Designing a minibinder against a bacterial DUF5615 protein

The target is a bacterial DUF5615 domain-containing protein, and the sequence used here may be just one domain of it. The binding site spans a helical patch and neighbouring strands and loops, with a mix of hydrophobic, polar and charged side chains.

Target sequence: MRFIADVNIPQLLITRLIDLDHNVLDIKKHNLEISDIEIIKIAKKESRVILTRDKDYIILVQFPRYQVPIIAIRLINQTDTQYITSKVLEFIKNNKESIILNSLTVIRENAATSYQYPL

Starting design, an 82-residue minibinder: NNAVSSSAEDREDEIINLIDQIIQVIPRIIFIIDLLIDDLENGGGGSKGSKVTIKTYIDALIILLKWLLALIEELIEKIRSQ

The predicted pose of the binder on its target:
């Protein structure tokens, strides 16, 4: 899959996704002050799934013009990068790509929920 | 399935699909409401530099409610046209 990693995504997760042959655009390496809307525009143009910790994306993608596939990481422990990485990789491994590419996905400790977009 | 002998079955499938879409929309509405409540309890307005405000939440909920209403109206039409 093709991803765009928001500035707060752990480097370990990005490295592991690349090792699994995913394409990852790392915002930290390009523009640390890029806005949420600009990230959405890039994700749409380049057919990328957004990886983010920011709940604002959850609200923005409800608007049709900002609708884009997203994995929103909503874990309570936001400092344990090995834990965060394992949770995201487990979700990606255990779920169909077609579901991820048409969904707002929210990852929490007890569940990962994919909310499918309307057409 | 035999599509020629099952025009009633095709209508039933359309009704079931509409119900499935309604079932998917309602939890998303509740989730957005829960996020709004969390923001109000934490002083509202989201993070600094955020484009998400209380109005943004309300506008998103209106979009989802309009979608839900359209699904319900279509469902009623399918049922009444039997």
């Amino acid at each position: 899959m093709r991803f765009i990693a928001d500035v707060n995504i752990p480097q370990l997760l990005i490295t592991r996704l690349i090792d699994l042959d995913h394409n990852v655009l790392d915002i930290k390496k390009h523009n640390l002050e890029i806005s949420d809307i600009e990230i959405i525009k890039i994700a749409k143009k380049e057919s990328r799934v957004i990886l983010t910790r920011d709940k604002d994306y959850i609200i923005l993608v409800q608007f049709p013009r900002y609708q884009v596939p997203i994995i929103a990481i909503r874990l309570i422990n936001q400092t344990d990068t090995q834990y965060i990485t394992s949770k995201v990789l487990e979700f990606i491994k255990n779920n169909k790509e077609s579901i991820i590419l048409n969904s707002l996905t929210v990852i929490r400790e007890n569940a990962a929920t994919s909310y499918q977009y309307p057409l | 399935n035999n599509a020629v002998s099952s025009s009633a079955e095709d209508r039933e499938d359309e009704i079931i699909n509409l119900i499935d879409q309604i079932i998917q929309v309602i939890p998303r509405i509740i989730f957005i409401i829960d996020l709004l409540i969390d923001d109000l309890e934490n002083g509202g307005g989201g993070s600094k530099g955020s484009k998400v405000t209380i109005k943004t939440y309300i506008d998103a909920l209106i979009i989802l409610l309009k979608w839900l209403l359209a699904l319900i109206e279509e469902l009623i039409e399918k049922i009444r046209s039997q």

All structures and binding outcomes here come from computed predictions, not from measurements.

The starting binder meets the target with two helices and the loop between them. Helix 1 runs from target Tyr115 past Ile58 to Lys55, the loop lies against target Asp56, Ile59 and Leu60, and helix 2 covers target Phe63. Each new design is made from the best design so far and compared with it.

1. Is there any predicted binding penalty from I32V/L35Y/D39Y/V52R? Result: Yes, a large one. In the starting design, binder Ile32 rests against target Ile59 and Gln62, and binder Leu35 against target Ile58. Binder Asp39 forms a salt bridge with target Lys55, while binder Val52 sits on target Asp56, Ile59 and Leu60. The mutated binder cannot be placed reliably on the target, and no single mutation can be blamed. The starting design remains the best design so far.

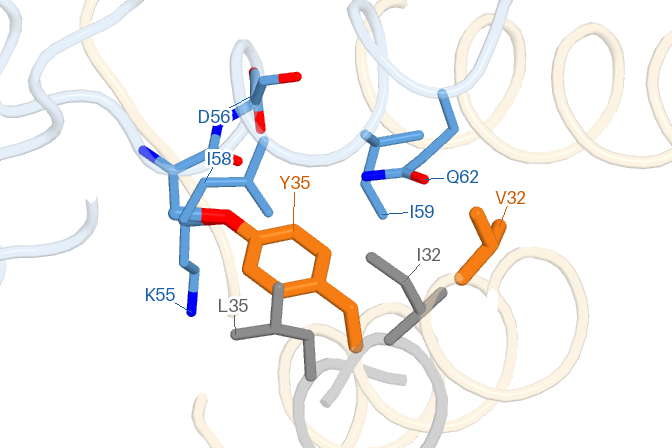
Close-up of L35Y and I32V, with old side chains in gray, new ones in orange, and target Lys55, Asp56, Ile58, Ile59 and Gln62 in blue. In every panel, a dashed line is a polar contact in that particular model; only those that persist from model to model count as bonds in the text.

2. What is the verdict on L64F? Result: Strongly detrimental to predicted binding. Binder Leu64, in helix 2, only grazes target Gln62, yet with phenylalanine there is no dependable model of the complex. So faint a contact does not explain so large a loss. The mutation is dropped.

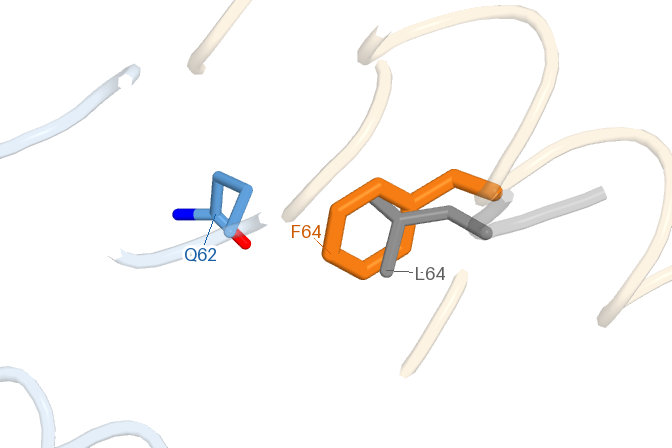
L64F beside target Gln62.

3. Could L35R boost the binder's affinity for the target? Result: No, it is predicted to reduce binding sharply. Binder Leu35, in helix 1, makes a hydrophobic contact with target Ile58, whereas the arginine design has no clear bound position. A positive charge is plausibly unwelcome against a nonpolar side chain, particularly with target Lys55 and Arg108 in the vicinity. Leucine stays.

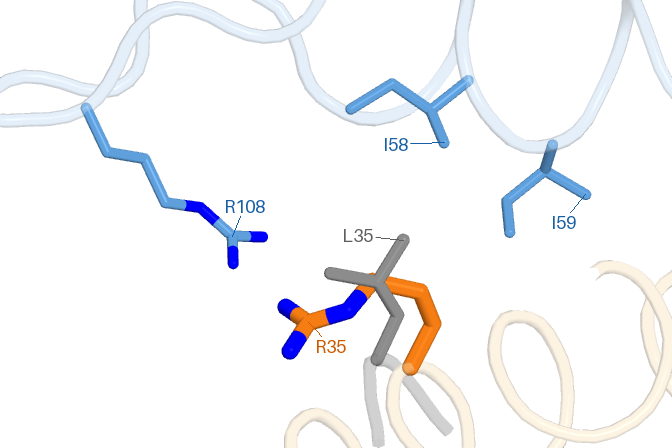
L35R with target Ile58, Ile59 and Arg108.

4. Does R28A/F31D/D39E/Y57D weaken or strengthen the binder's association with the target? Result: It greatly weakens the modelled association. Beforehand, binder Arg28 reaches target Gln62, Tyr115 and Gln116, and binder Asp39 pairs with target Lys55. Binder Phe31 covers target Ile58, Val106 and Tyr115, and binder Tyr57 leans on target Ile59. Afterwards, no convincing complex emerges. Replacing aromatic rings with short acids on a hydrophobic surface is a likely cause, though the mutations are not tested separately. None is kept.

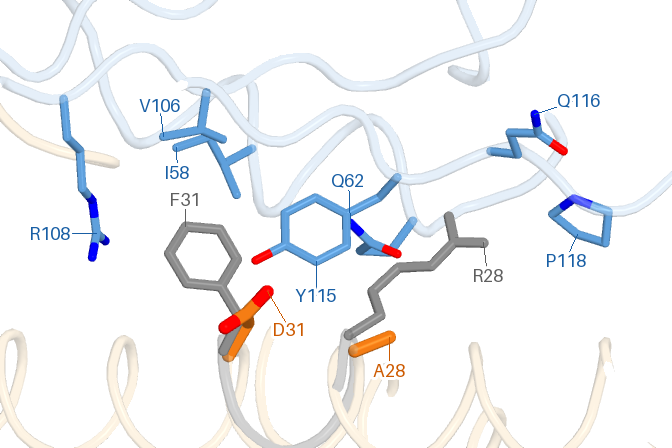
R28A and F31D, overlaid on the earlier design's pose, with target residues including Ile58, Gln62, Val106 and Tyr115.

5. Is binding to the target worse or better with L64T? Result: Far worse, by prediction. The leucine that brushes target Gln62 gives way to a smaller, more polar residue, and the binder's placement becomes uncertain. Since both a larger and a smaller replacement fare badly, binder Leu64 may help the binder's own helices fit together. It is retained.

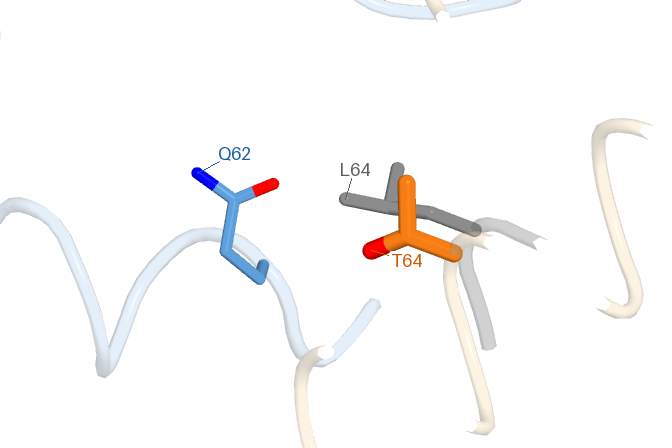
L64T next to target Gln62.

6. True or false: F31Y/I32Y/L35M/V52N would boost the binder's affinity for the target. Result: False; predicted affinity falls steeply. The original side chains, in helix 1 and the loop, together cover target Ile58, Ile59, Leu60 and Val106, among other residues. Their replacements yield no trustworthy bound structure. Added bulk or added polarity could be responsible, but this design cannot distinguish them, and it is set aside.

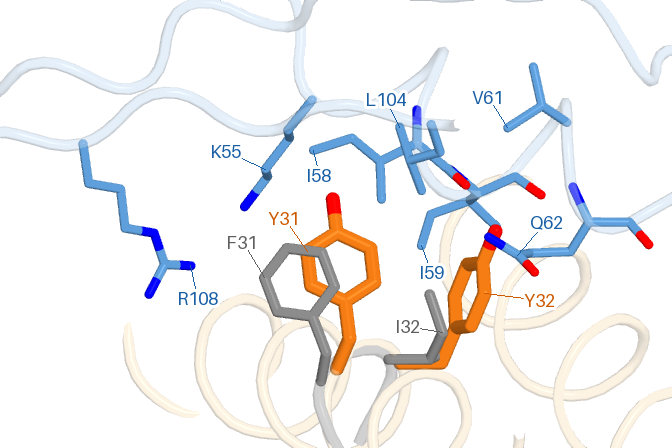
F31Y and I32Y, superimposed on the earlier design's pose, with target residues including Ile58, Ile59, Gln62 and Leu104.

7. Does V52E carry any binding penalty? Result: Yes, a heavy penalty is predicted. Binder Val52, in the loop, nestles against target Asp56, Ile59 and Leu60. With glutamate, the binder finds no well-defined position. The new carboxylate would probably be repelled by target Asp56 and be costly to bury against the hydrophobic residues. The mutation is discarded.

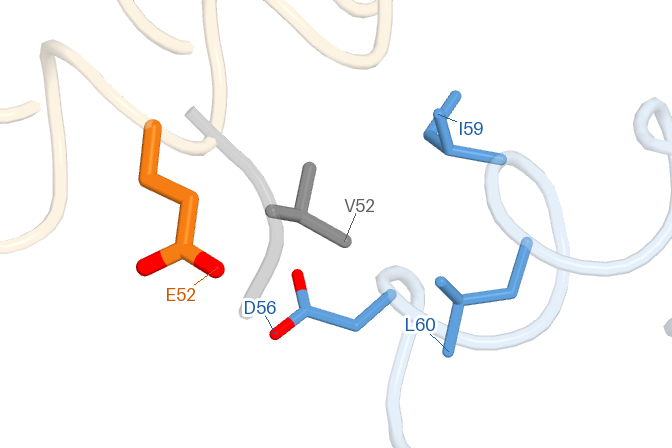
V52E, laid over the earlier design's pose, with target Asp56, Ile59 and Leu60.

8. What is the verdict on V52A? Result: Highly detrimental to computed binding. Alanine brings no charge to the same loop position, yet it too leaves the complex unresolved. This suggests that being nonpolar is not enough, and that the side chain must also be large enough to reach target Ile59 and Leu60. Valine stays.

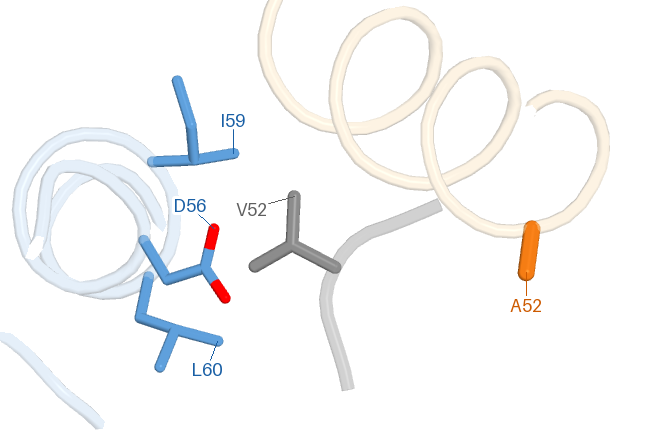
V52A, overlaid on the earlier design's pose, facing target Asp56, Ile59 and Leu60.

9. Could T56Y tighten the binder's hold on the target? Result: No, binding is expected to be much weaker. Binder Thr56, in helix 2, lies against target Phe63. Tyrosine could in principle stack with that ring, but no reliable bound arrangement is found. There may be too little room, since binder Asp59, Ala60 and Ile63 already surround the same ring. Threonine is retained.

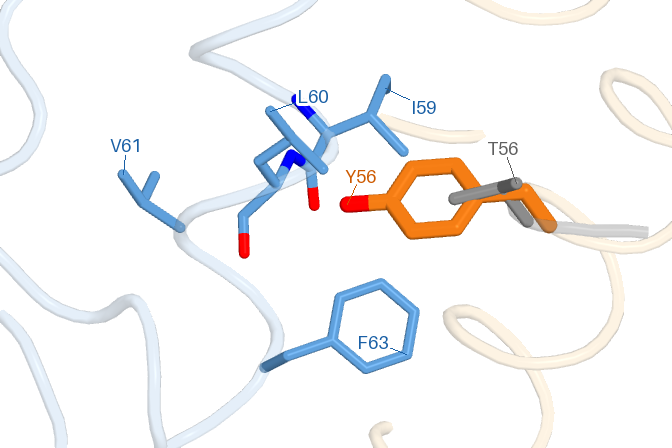
T56Y, placed on the earlier design's pose, with target Ile59, Leu60, Val61 and Phe63.

10. Does R28K weaken or strengthen the association with the target? Result: It is predicted to weaken it greatly. Binder Arg28, in helix 1, lies along target Gln62 and Tyr115 and hydrogen-bonds to the backbone of target Gln116. Lysine preserves the positive charge but gives no credible complex, so charge alone is apparently not what this position needs. The starting design is still the best design so far.

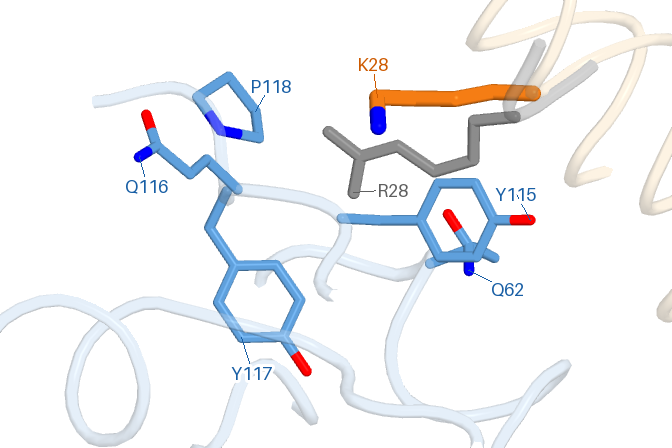
R28K, superimposed on the earlier design's pose, with target Gln62, Tyr115, Gln116, Tyr117 and Pro118.

11. Is binding to the target worse or better with R28Q? Result: Far better, by prediction. Binder Gln28 keeps arginine's contact with target Tyr115 and hydrogen-bonds to target Gln62. Binder Gln24 takes over the hydrogen bond to the target Gln116 backbone and also meets target Tyr115, while binder Leu64 settles against target Gln62. In exchange, binder Phe31 leaves target Tyr115 and binder Ile32 leaves target Gln62. A shorter, neutral amide that can both donate and accept hydrogen bonds seems to suit this spot better than either long cation. R28Q is carried forward in the new best design so far.

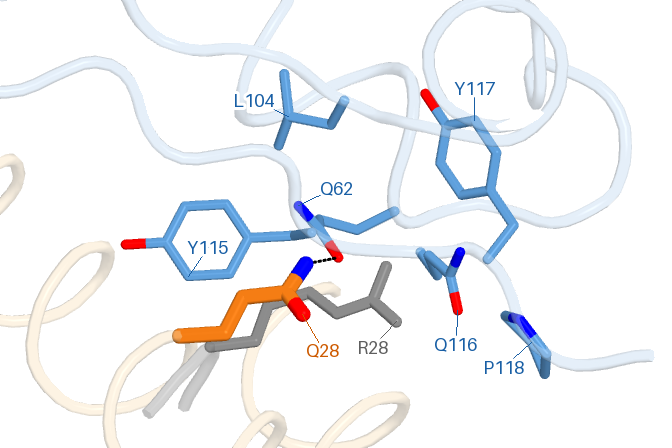
R28Q among target Gln62, Leu104, Tyr115, Gln116, Tyr117 and Pro118.

12. True or false: V4D/D20F/Q28I/I32V would raise affinity for the target. Result: False; computed affinity drops a long way. Binder positions 4 and 20 have no lasting contact with the target before or after. Binder Ile28 still touches target Tyr115 but cannot form the hydrogen bond to target Gln62, and binder Val32 still touches target Ile59. Elsewhere, binder Gln24 loses its packing against target Gln116, and binder Leu35 gains contact with target Lys55. The missing hydrogen bond is a reasonable suspect, though Q28I is not isolated. The R28Q design stands.

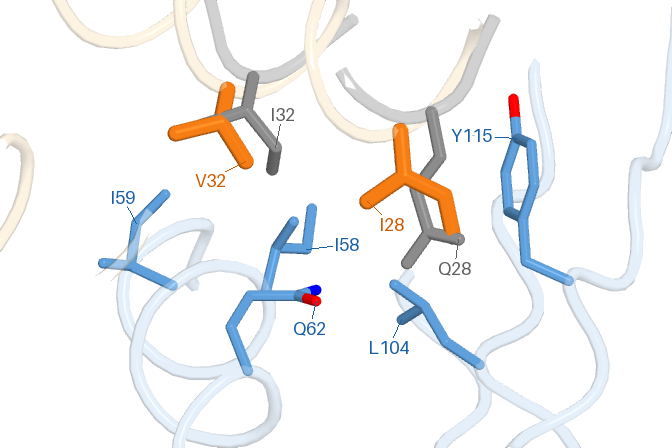
Q28I and I32V with target Ile58, Ile59, Gln62, Leu104 and Tyr115.

13. Is there any binding penalty from L35M/D39E/A60S/W67D? Result: Yes, a large one in the model. In helix 2, binder Ala60 fits against target Gln62 and Phe63, and binder Trp67 against target Tyr117 and Pro118. The other mutations alter the helix 1 partners of target Ile58 and Lys55. With all of them changed, the binder has no reliable placement, so the contacts cannot show which mutation matters. None is carried forward.

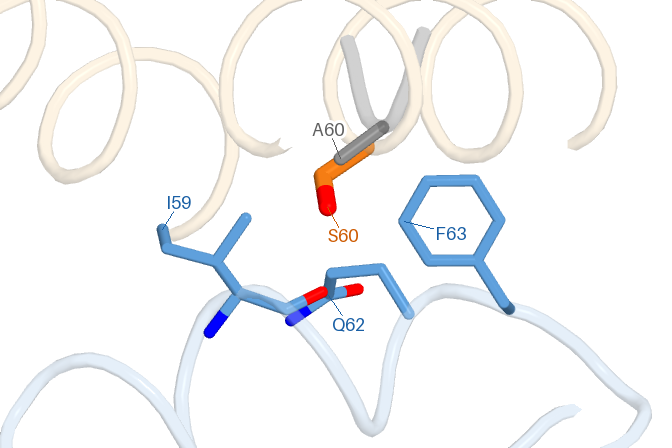
A60S, overlaid on the earlier design's pose, with target Ile59, Gln62 and Phe63.

14. What is the verdict on E41K? Result: Neutral, with predicted binding about the same. Neither glutamate nor lysine at binder position 41, in helix 1, makes a persistent contact with the target, which probably explains why a full charge reversal is tolerated. The best design so far keeps its glutamate.

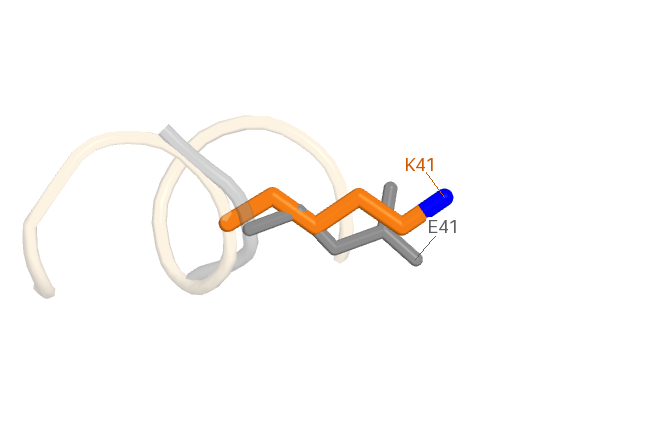
E41K, with no target residue near enough to be drawn.

15. Could I32Y boost binding to the target? Result: No, it is expected to reduce binding severely. Binder Ile32, in helix 1, presses against target Ile59, and with tyrosine the bound arrangement is no longer clear. A large ring with a polar tip probably fits poorly where aliphatic side chains meet. This mutation could have been enough to sink design 6, although its companions there may also have hurt. Isoleucine stays.

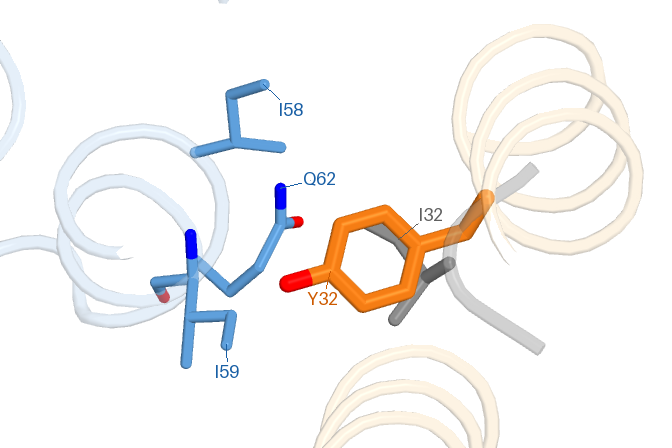
I32Y with target Ile58, Ile59 and Gln62.

16. Does P27D/L35F/V52I/W67Q weaken or strengthen the association with the target? Result: It strengthens the predicted association. Binder Pro27, in helix 1, hardly reaches target Tyr115, whereas aspartate lies against it and forms a hydrogen bond. Binder Phe35 keeps leucine's contact with target Ile58 and adds target Lys55. Binder Ile52 holds the same partners as valine, and binder Gln67 gives up most of tryptophan's contact, only skimming target Pro118. Elsewhere, binder Phe31 trades target Val106 for Tyr115, binder Ile32 regains target Gln62, and binder Gln24 lets go of target Gln116. The new hydrogen bond and fuller hydrophobic packing may both help, but no mutation can be credited alone. All four enter the new best design so far.

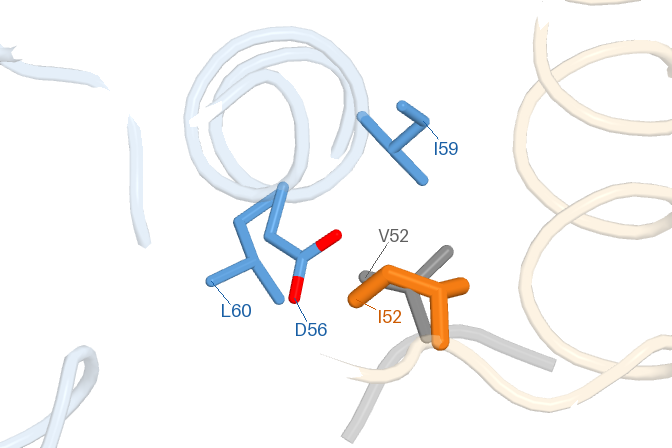
V52I against target Asp56, Ile59 and Leu60.

17. Is binding worse or better with Y57A? Result: Far worse in the prediction. In the best design so far, binder Tyr57, in helix 2, hydrogen-bonds to target Lys55 and lays its ring on target Ile59. Alanine loses the bond and scarcely reaches that isoleucine. Binder Phe31 also loses target Tyr115, and binder Ile32 loses target Ile59 and Gln62. New contacts appear, from binder Phe35, Asp38 and Ser50 to target Ile59, Lys55 and Asp56 respectively, but evidently do not compensate. The tyrosine may help seat the whole binder, and it is kept.

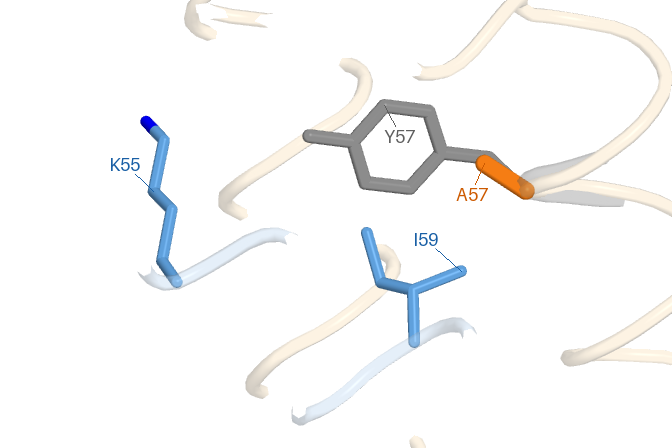
Y57A with target Lys55 and Ile59.

18. True or false: F31M would boost the binder's affinity for the target. Result: True, predicted affinity goes up. Binder Phe31, in helix 1, touches target Ile58, Arg108 and Tyr115. Methionine keeps target Ile58 and exchanges the others for target Val106, while binder Ser50 gains a hydrogen bond to target Asp56. A flexible nonpolar chain may follow this aliphatic surface more closely than a rigid ring does. F31M is carried forward.

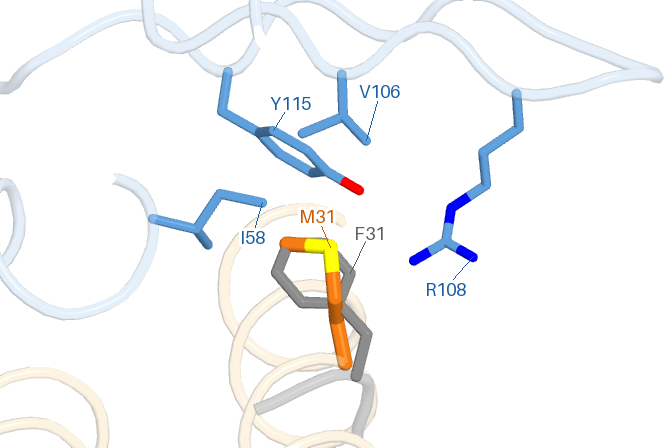
F31M with target Ile58, Val106, Arg108 and Tyr115.

Design 18 is the best overall. It differs from the start by P27D/R28Q/F31M/L35F/V52I/W67Q, is predicted to bind far better, and has a confidently modelled interface.

Final sequence: NNAVSSSAEDREDEIINLIDQIIQVIDQIIMIIDFLIDDLENGGGGSKGSKITIKTYIDALIILLKQLLALIEELIEKIRSQ

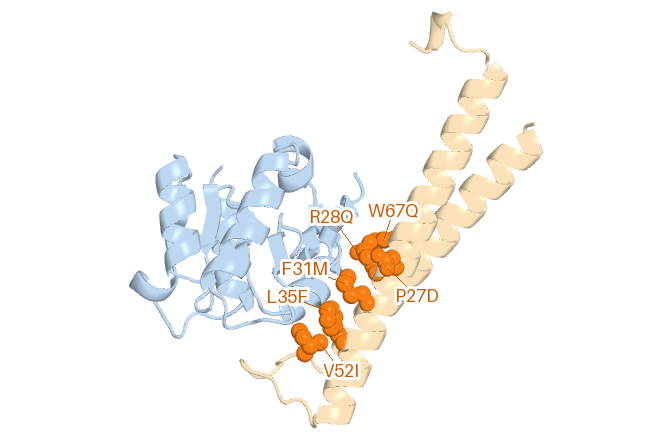
The whole final complex, with the target in pale blue, the binder in pale orange, and side chains that differ from the start as orange spheres.

For this target, the predictions favor well-fitted hydrophobic side chains over its Ile58, Ile59, Leu60 and Val106. On the binder, that means methionine ahead of phenylalanine at 31, isoleucine at 32, leucine or phenylalanine at 35, and valine or isoleucine at 52. Helix 2 does best with binder Tyr57 bridging target Lys55 and Ile59, compact binder Thr56 beside target Phe63, and binder Leu64 left in place.

Around this core, the predictions favor binder Gln28 as a neutral hydrogen-bond partner for target Gln62. Binder Asp27 bonds to target Tyr115 and binder Asp39 pairs with target Lys55, though neither is tested alone. Binder position 41 tolerates a charge reversal, and binder Trp67 appears dispensable, at least alongside the other mutations of design 16.

The binder substitutions that the predictions warn against are charges on the hydrophobic patch (L35R, V52E), large rings in place of Ile32, Thr56 or Leu64, lysine at 28, and smaller side chains that give up packing (V52A, Y57A, L64T).